A glycine lies among the leucines, alanines and methionine of a helical surface on the target, a DUF4404 family protein from Methylococcales. Having no side chain, it leaves room for a binder to approach the helix backbone closely.

Target sequence: MIQDTIVKINALIERADRLTSEQRRQLLDLIAQLQRDIQLIETVDHEQAQSVAVLAKLASHEYLRAEQNPELIAMAEKGLALAIEDYEESHPKLYQTLQSLCIALRGLGV

Starting minibinder, 77 residues: NEEEEEEKEEFEEYLEDVKILLKNVDPRVVLIFAEIFYIDLKRSKLSDEIKEKLSKKADKIYKKAEEKAEEEEEEEQ

Co-folded model of the target and the binder:
């Protein structure tokens, strides 16, 4: 379920000990915005909304690991970028939120 | 043990997520996340038996994604 996926992303953020309070707050705010964006899509295309939530979870997992692996992070970033390529025209708000999430996660990285 | 079972469940959950992507997302994306899975699995402390079972599940998803990616390339030509 999409709600379960969002809960799990938030849990990853809360459990990531190396985050500062500011970074954690920024990421939690972005996930809240992402959830709102996804809810709007869910009303017309549940499977697309589910795929977006799952993409965010899979990518966030690689950035939020206790022991980051730069190779896996680069792969996850490429996967997310490729997956959302078409959203810029069709769902510009969602695209913007996902890009903001990626930028915030990248700021944690290696 | 409880720690191993928990890690195994995390890998199983990951595969369910990747399987969801296969339905609606560019198969090249699925291939990328499947490769991340294989790398993580290889480096994990799970038993070889569990690794093999999880790898077999991932292989089915990977093969379907490869077939879809090849079909889309052929149609674009």
């Amino acid at each position: 379920m999409i709600q379960d996926t969002i809960v799990k992303i938030n849990a990853l953020i809360e459990r990531a000990d190396r985050l500062t309070s500011e970074q954690r707050r920024q990421l939690l705010d972005l996930i809240a915005q992402l959830q709102r964006d996804i809810q709007l899509i869910e009303t017309v295309d549940h499977e697309q909304a589910q795929s977006v939530a799952v993409l965010a979870k899979l990518a966030s997992h690689e950035y939020l690991r206790a022991e980051q692996n730069p190779e896996l992070i680069a792969m996850a970033e490429k996967g997310l970028a490729l997956a959302i390529e078409d959203y810029e025209e069709s769902h510009p708000k969602l695209y913007q939120t996902l890009q903001s999430l990626c930028i915030a996660l990248r700021g944690l990285g290696v | 043990n409880e720690e191993e079972e928990e890690e195994k469940e995390e890998f199983e959950e990951y595969l369910e997520d990747v399987k969801i992507l296969l339905k609606n997302v560019d198969p090249r994306v699925v291939l990328i996340f499947a490769e991340i899975f294989y790398i993580d699995l290889k480096r994990s402390k799970l038993s070889d038996e569990i690794k093999e079972k999880l790898s077999k599940k991932a292989d089915k998803i990977y093969k379907k994604a490869e077939e879809k990616a090849e079909e889309e390339e052929e149609e674009e030509q």

The binder's second helix covers this glycine, Gly79, with Val29, Ile32 and Phe33, while its first helix runs along target Val54, Lys57 and Leu58. All structures and binding effects described here are inferred by computation, not observed in experiments. Each trial alters the current lead, initially the starting design, and is compared with it.

## Trial 1

Asp17Ser/Ile32Ala/Phe33Tyr is strongly disfavored by the calculation. Binder position 17 trades a salt bridge with target Lys57 for a hydrogen bond and loses target Val54. Ile32 covers the target's Met75, Lys78 and Gly79, whereas alanine only grazes Met75. Tyr33 keeps the ring's contacts and adds a hydrogen bond to the backbone of target Ala76. The two shortened side chains are the likelier cause, though neither is tested alone.

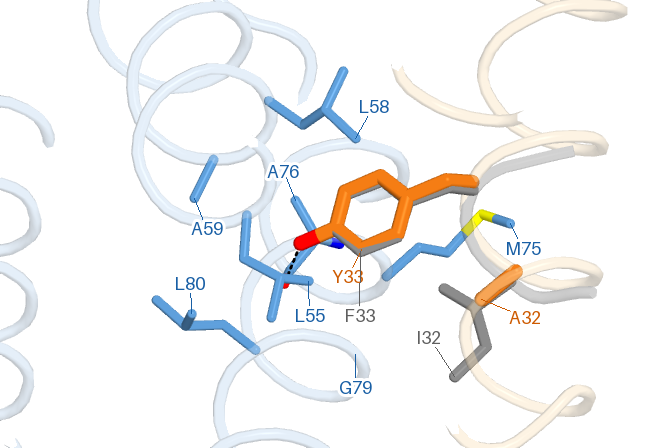
Phe33Tyr and Ile32Ala near target Leu58, Met75, Ala76 and Gly79, with old side chains gray, new ones orange and target residues blue. Each close-up shows one of several predicted models, with close polar atoms joined by dashes; only those that persist from model to model count as bonds in the text.

## Trial 2

Glu35Leu comes out behind in the prediction. Either side chain makes only marginal contact with target Met75, so leucine adds hydrophobic surface without gaining packing. The contacts do not otherwise explain the loss.

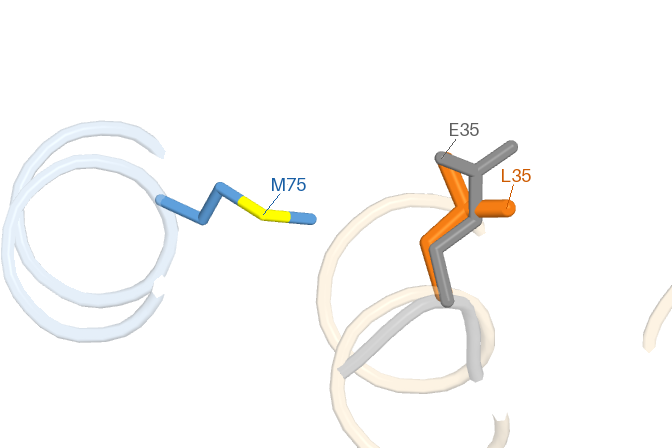
Glu35Leu beside target Met75.

## Trial 3

Arg28Ser/Asp40Ser/Arg43Gly is predicted to be tolerated, without displacing the current lead. The binder gives up most of its contact with target Leu82 and a faint one with Asn69. Ser40 replaces the salt bridge to target Arg65 with a hydrogen bond and removes a negative charge near target Glu62, effects that may offset each other.

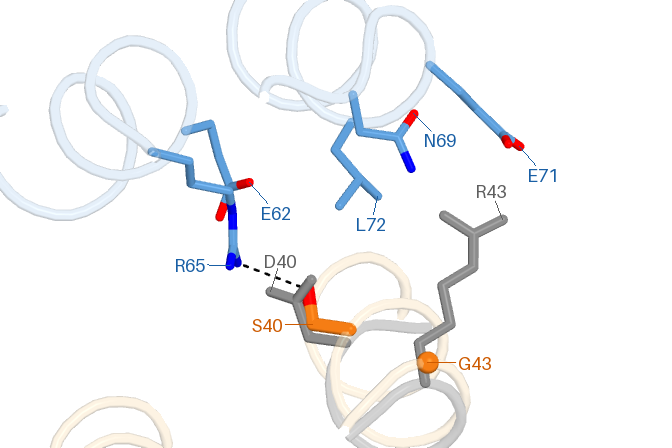
Asp40Ser and Arg43Gly with target Glu62, Arg65 and Asn69.

## Trial 4

Arg28Asn leaves the prediction essentially unchanged. Arginine rests against target Leu82 and asparagine scarcely reaches it, suggesting that this peripheral contact contributes little.

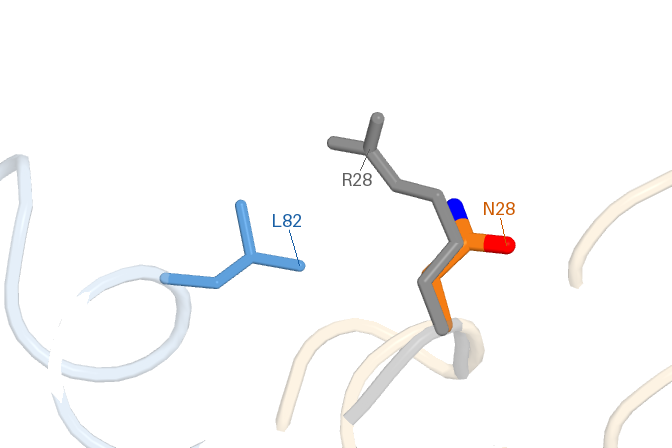
Arg28Asn next to target Leu82.

## Trial 5

With Tyr14Phe, the design comes out level in the calculation. Both rings lie against target Leu58, so the hydroxyl appears dispensable. Elsewhere, binder Phe33 gains target Leu55 and Ala59, binder Arg43 pairs with target Glu71, and binder Asn24 loses its hydrogen bond to target Glu47.

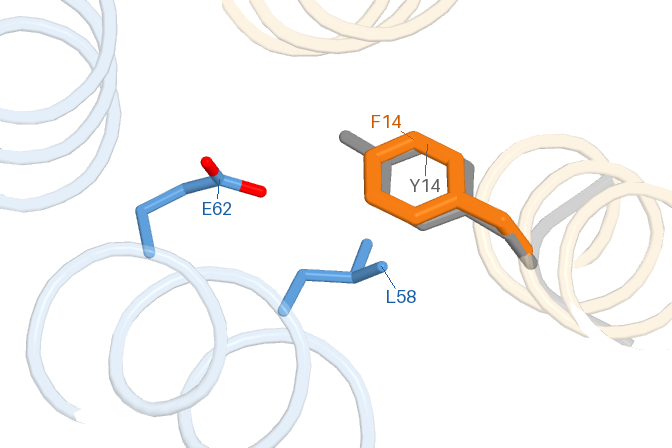
Tyr14Phe with target Leu58 and Glu62.

## Trial 6

Glu13Phe/Ile36His/Arg43Ala is predicted to be damaging. Phe13 cannot keep the glutamate's salt bridges to target Lys8 and Lys57. His36 hydrogen-bonds to target Glu62 but loses Ala76, and sets a polar ring against the target's Leu72 and Met75. Ala43 gives up only a glancing contact. Either the lost charge pairs or the poorer nonpolar fit could account for the result.

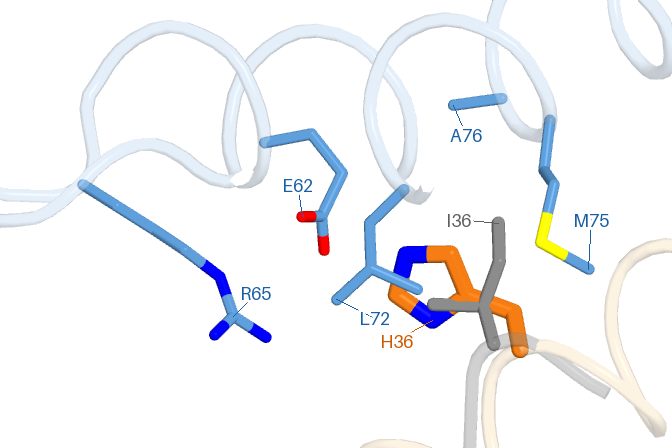
Ile36His among target Glu62, Leu72, Met75 and Ala76.

## Trial 7

The calculation is indifferent to Ile20Tyr. The ring retains target Gln50 and exchanges Val54 for Ser51, so this partly polar stretch of the target seems able to accommodate a larger residue without rewarding it.

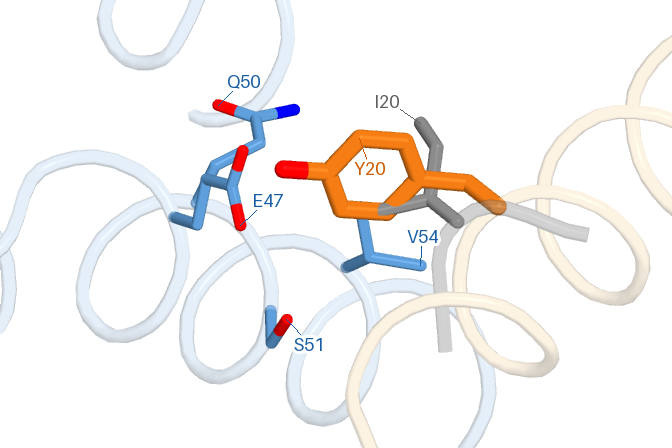
Ile20Tyr near target Gln50, Ser51 and Val54.

## Trial 8

On introducing Ile32Met, the modelled interface deteriorates. Methionine still meets target Lys78 and Gly79 but no longer lies against Met75. A compact, branched side chain probably fills this shallow surface better than a flexible, linear one, in keeping with the loss of the same contact by alanine in trial 1.

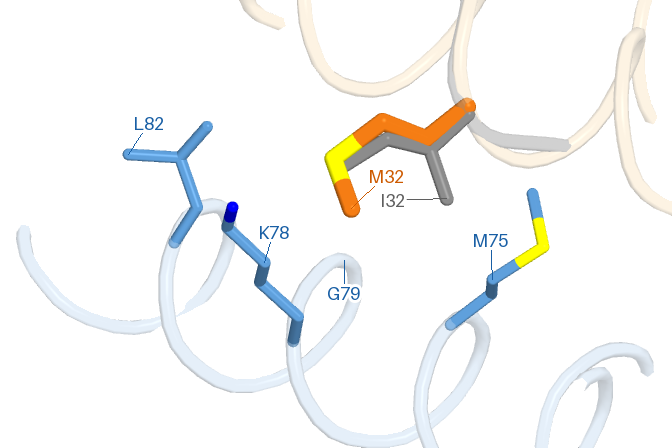
Ile32Met against target Met75, Lys78 and Gly79.

## Trial 9

Asp40Arg is favored by the calculation and enters the current lead. Aspartate forms a salt bridge with target Arg65 but sits close to the like-charged Glu62. Arginine accepts a like charge near target Arg65 instead, while laying its long side chain against that residue and Leu72. Since serine also removes the acid in trial 3 without net benefit, arginine's reach or positive charge probably matters. Binder Phe33 also extends onto target Leu55 and Ala59, although that shift brings no net gain in trial 5.

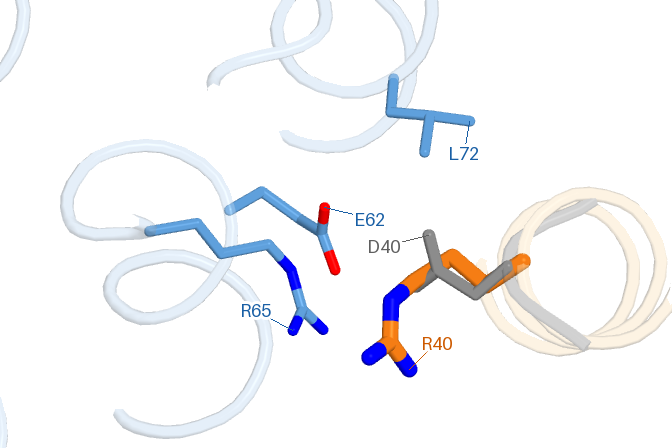
Asp40Arg with target Glu62, Arg65 and Leu72.

## Trial 10

Glu35Pro falls behind the new current lead in the prediction. Proline makes fuller contact with target Met75, but binder Arg28 loses its packing on target Leu82, and binder Val29 on target Gly79. Proline lacks the amide hydrogen that helical hydrogen bonding requires, so it may distort the second helix.

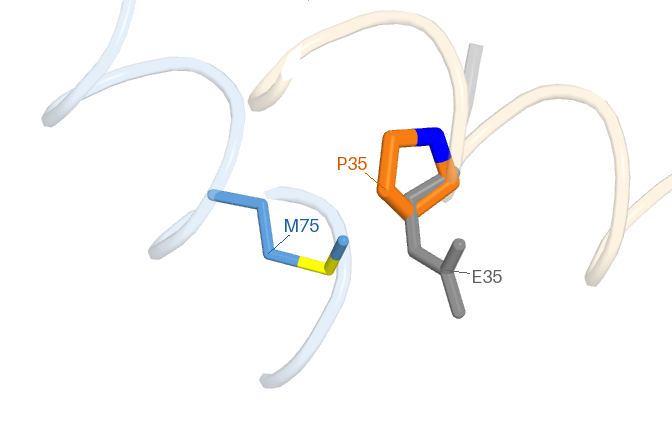
Glu35Pro beside target Met75.

## Trial 11

Asp17Asn/Val18Ile/Leu21Ile makes no appreciable difference to the prediction. Asn17 stays against target Val54 and Leu58 but forfeits the salt bridge to Lys57. Binder Ile18 takes up contact with target Leu58 as binder Ile21 relinquishes it, so gains and losses may balance.

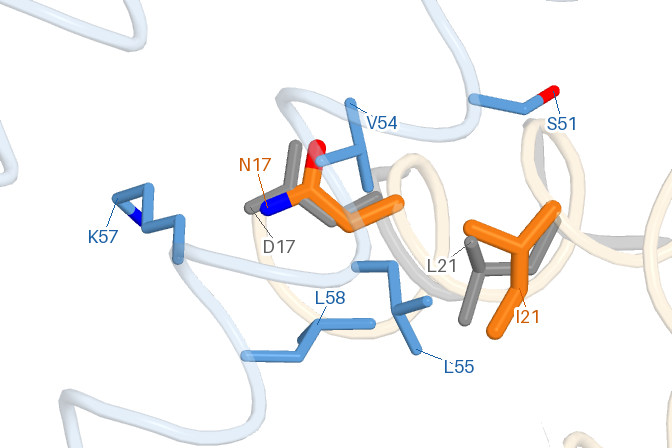
Leu21Ile and Asp17Asn along target Val54, Leu55, Lys57 and Leu58.

## Trial 12

With Tyr14Thr/Asp26Asn/Leu31Met, the modelled interface improves, and all three changes are carried forward. Thr14 keeps only a trace of the tyrosine's contact with target Leu58, and Met31, like leucine, has no stable target partner. In the binder's loop, Asn26 brushes target Leu82 and Asp86, where a neutral amide may suit better than another acid. Binder Ile20 gains a backbone hydrogen bond to target Ser51, and binder Asn24 meets target Gln48. These small shifts do not clearly explain the gain, and no single change can be credited.

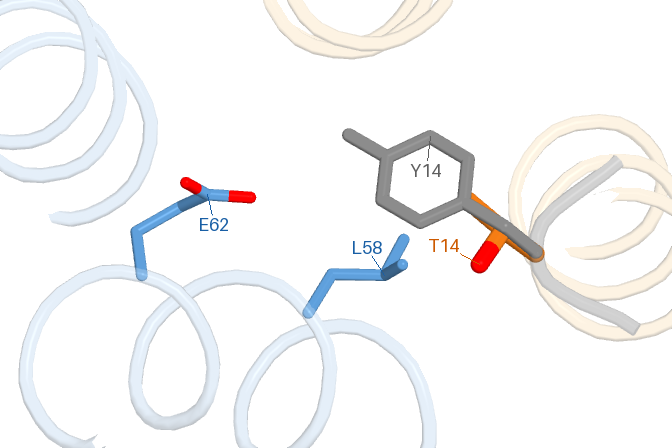
Tyr14Thr with target Leu58 and Glu62.

## Trial 13

Lys19Glu/Phe37His/Ser55Ala is computed to be neutral. Binder positions 19 and 55 remain off the interface, and His37 only skims target Leu58, Glu62 and Arg65. None of the three replaces or creates a substantial contact, which may be why the effect is negligible.

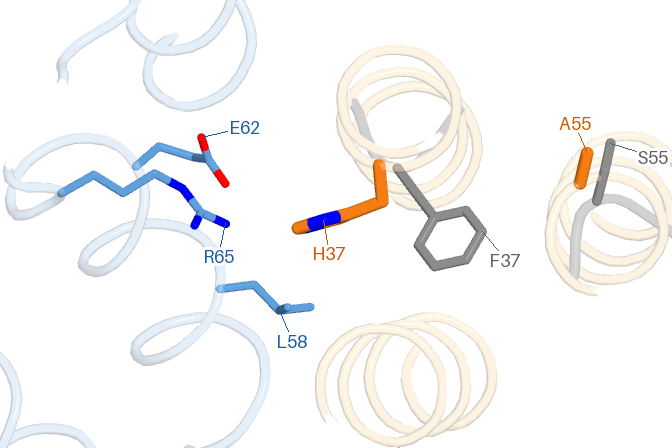
Phe37His and Ser55Ala, shown with target Leu58, Glu62 and Arg65.

## Trial 14

Glu4Gln is predicted to be tolerated. Neither residue engages the target. The contacts with target Ser51 and Gln48 acquired in trial 12 disappear at no evident cost, which argues against their being the source of that improvement.

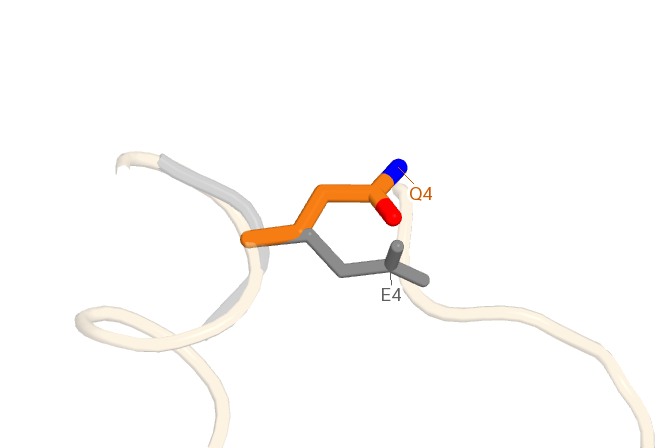
Glu4Gln, with no target residue near enough to be drawn.

## Trial 15

Phe33Tyr/Asp59Ser/Lys68Gln matches the current lead in the calculation and is not retained. Tyr33 preserves the packing on target Leu55, Leu58, Ala59, Ala76 and Gly79, and again hydrogen-bonds to the Ala76 backbone. The other changes lie on the binder's third helix, out of contact. Tyrosine thus seems acceptable, strengthening the suspicion that positions 17 and 32, singly or together, underlie the large loss in trial 1.

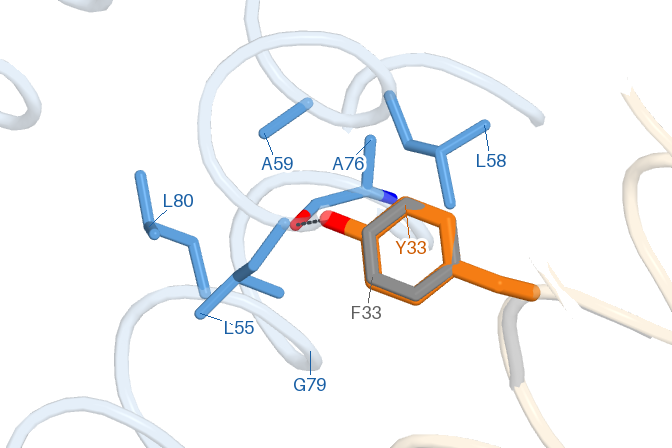
Phe33Tyr among target Leu55, Leu58, Ala59, Ala76 and Gly79.

## Trial 16

Arg28Tyr is neither favored nor disfavored by the calculation. In this background both side chains merely graze target Leu82, so even an aromatic ring finds no extra packing here.

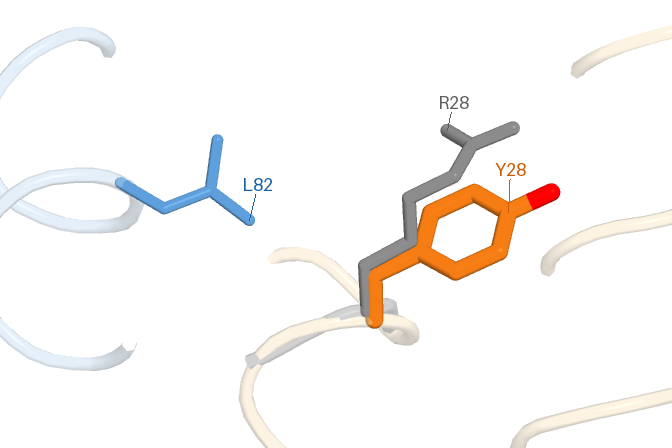
Arg28Tyr next to target Leu82.

## Trial 17

The calculation disfavors Asp17Thr/Glu35Asp/Arg43Lys. Thr17 keeps target Val54 and Leu58, but target Lys57 loses its salt bridges to both binder positions 17 and 13. Asp35 and Lys43 retain only faint contacts. Asn17 is tolerated in trial 11, so losing the bridge from position 17 seems an insufficient explanation. The double loss may matter, as may the modest helix propensities of threonine and aspartate.

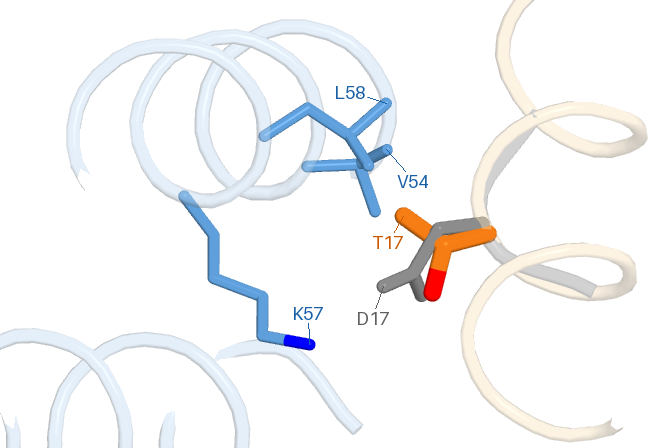
Asp17Thr with target Val54, Lys57 and Leu58.

## Trial 18

After Thr14Gln/Tyr38Leu/Glu74Lys, the modelled interface holds steady. Gln14 reaches toward target Glu62 and Arg65 as well as Leu58, but touches each only lightly. Binder positions 38 and 74 have no lasting target contact before or after.

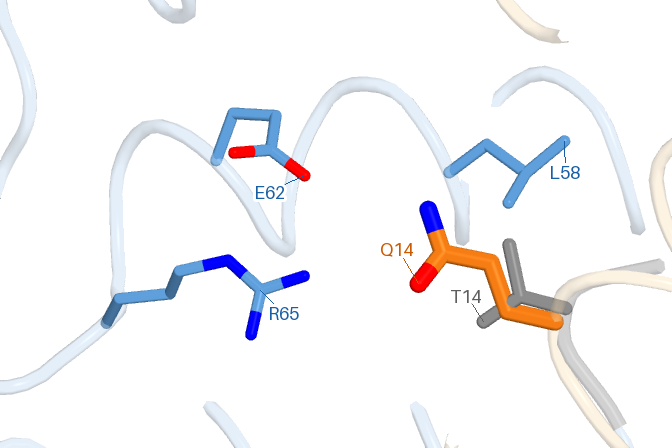
Thr14Gln near target Leu58, Glu62 and Arg65.

## Trial 19

Lys8Leu comes out even in the prediction. This binder position lies off the interface with either side chain. Elsewhere, binder Glu10 meets target His61, and binder Asn24 exchanges target Gln48 for a hydrogen bond to Ser51, without net effect.

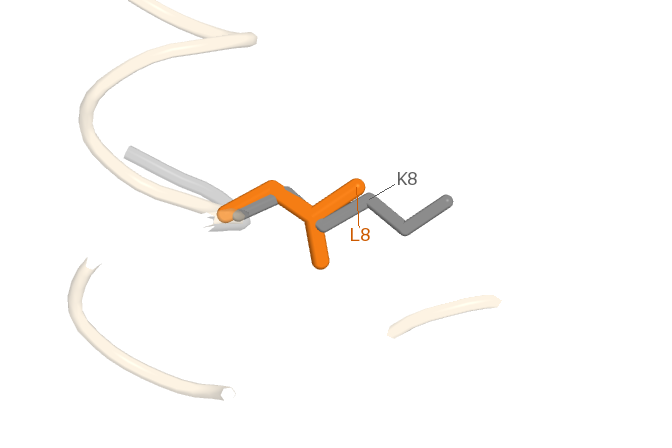
Lys8Leu in the binder, with no target residue close enough to be shown.

## The resulting design

The best design overall is that of trial 12, which carries Tyr14Thr/Asp26Asn/Leu31Met/Asp40Arg. It is predicted to bind better than the starting design, and its interface is modelled with confidence.

Final sequence: NEEEEEEKEEFEETLEDVKILLKNVNPRVVMIFAEIFYIRLKRSKLSDEIKEKLSKKADKIYKKAEEKAEEEEEEEQ

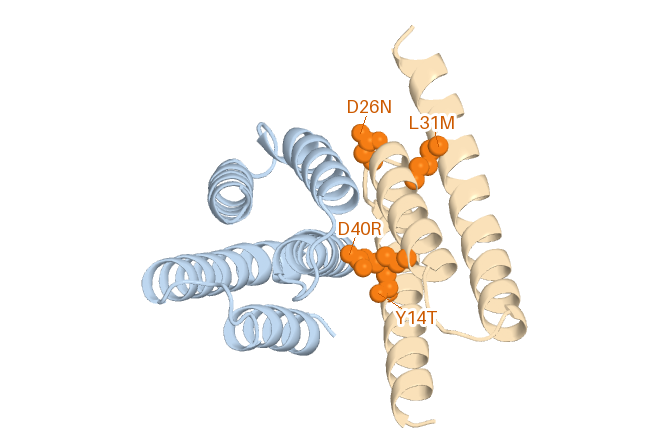
The final complex, with the target pale blue, the binder pale orange and side chains that differ from the start as orange spheres.

The predictions favor a binder that covers the surface around target Gly79 with a nonpolar helical face, supplied here by Val29, Ile32, Phe33, Ile36 and Ile39. Isoleucine is preferred to methionine at position 32, and position 33 accepts phenylalanine or tyrosine. On the binder's first helix, Ile20 and Leu21 extend this packing over target Val54, with tyrosine and isoleucine as their respective tolerated alternatives.

Charged residues flank this core. The binder's acidic Glu13 and Asp17 pair with target Lys57, and Glu13 also with target Lys8. At binder position 40 the calculation favors arginine, which lies along target Arg65 and Leu72 and, in the final model, forms a salt bridge with target Glu62. Binder positions 14 and 28 accept varied side chains.

The predictions argue against leucine or proline at binder position 35, despite its marginal contact. Less certainly, because the changes come in combination, they also argue against shortening Ile32, placing a polar ring at position 36, or stripping the target's lysines of their acidic partners.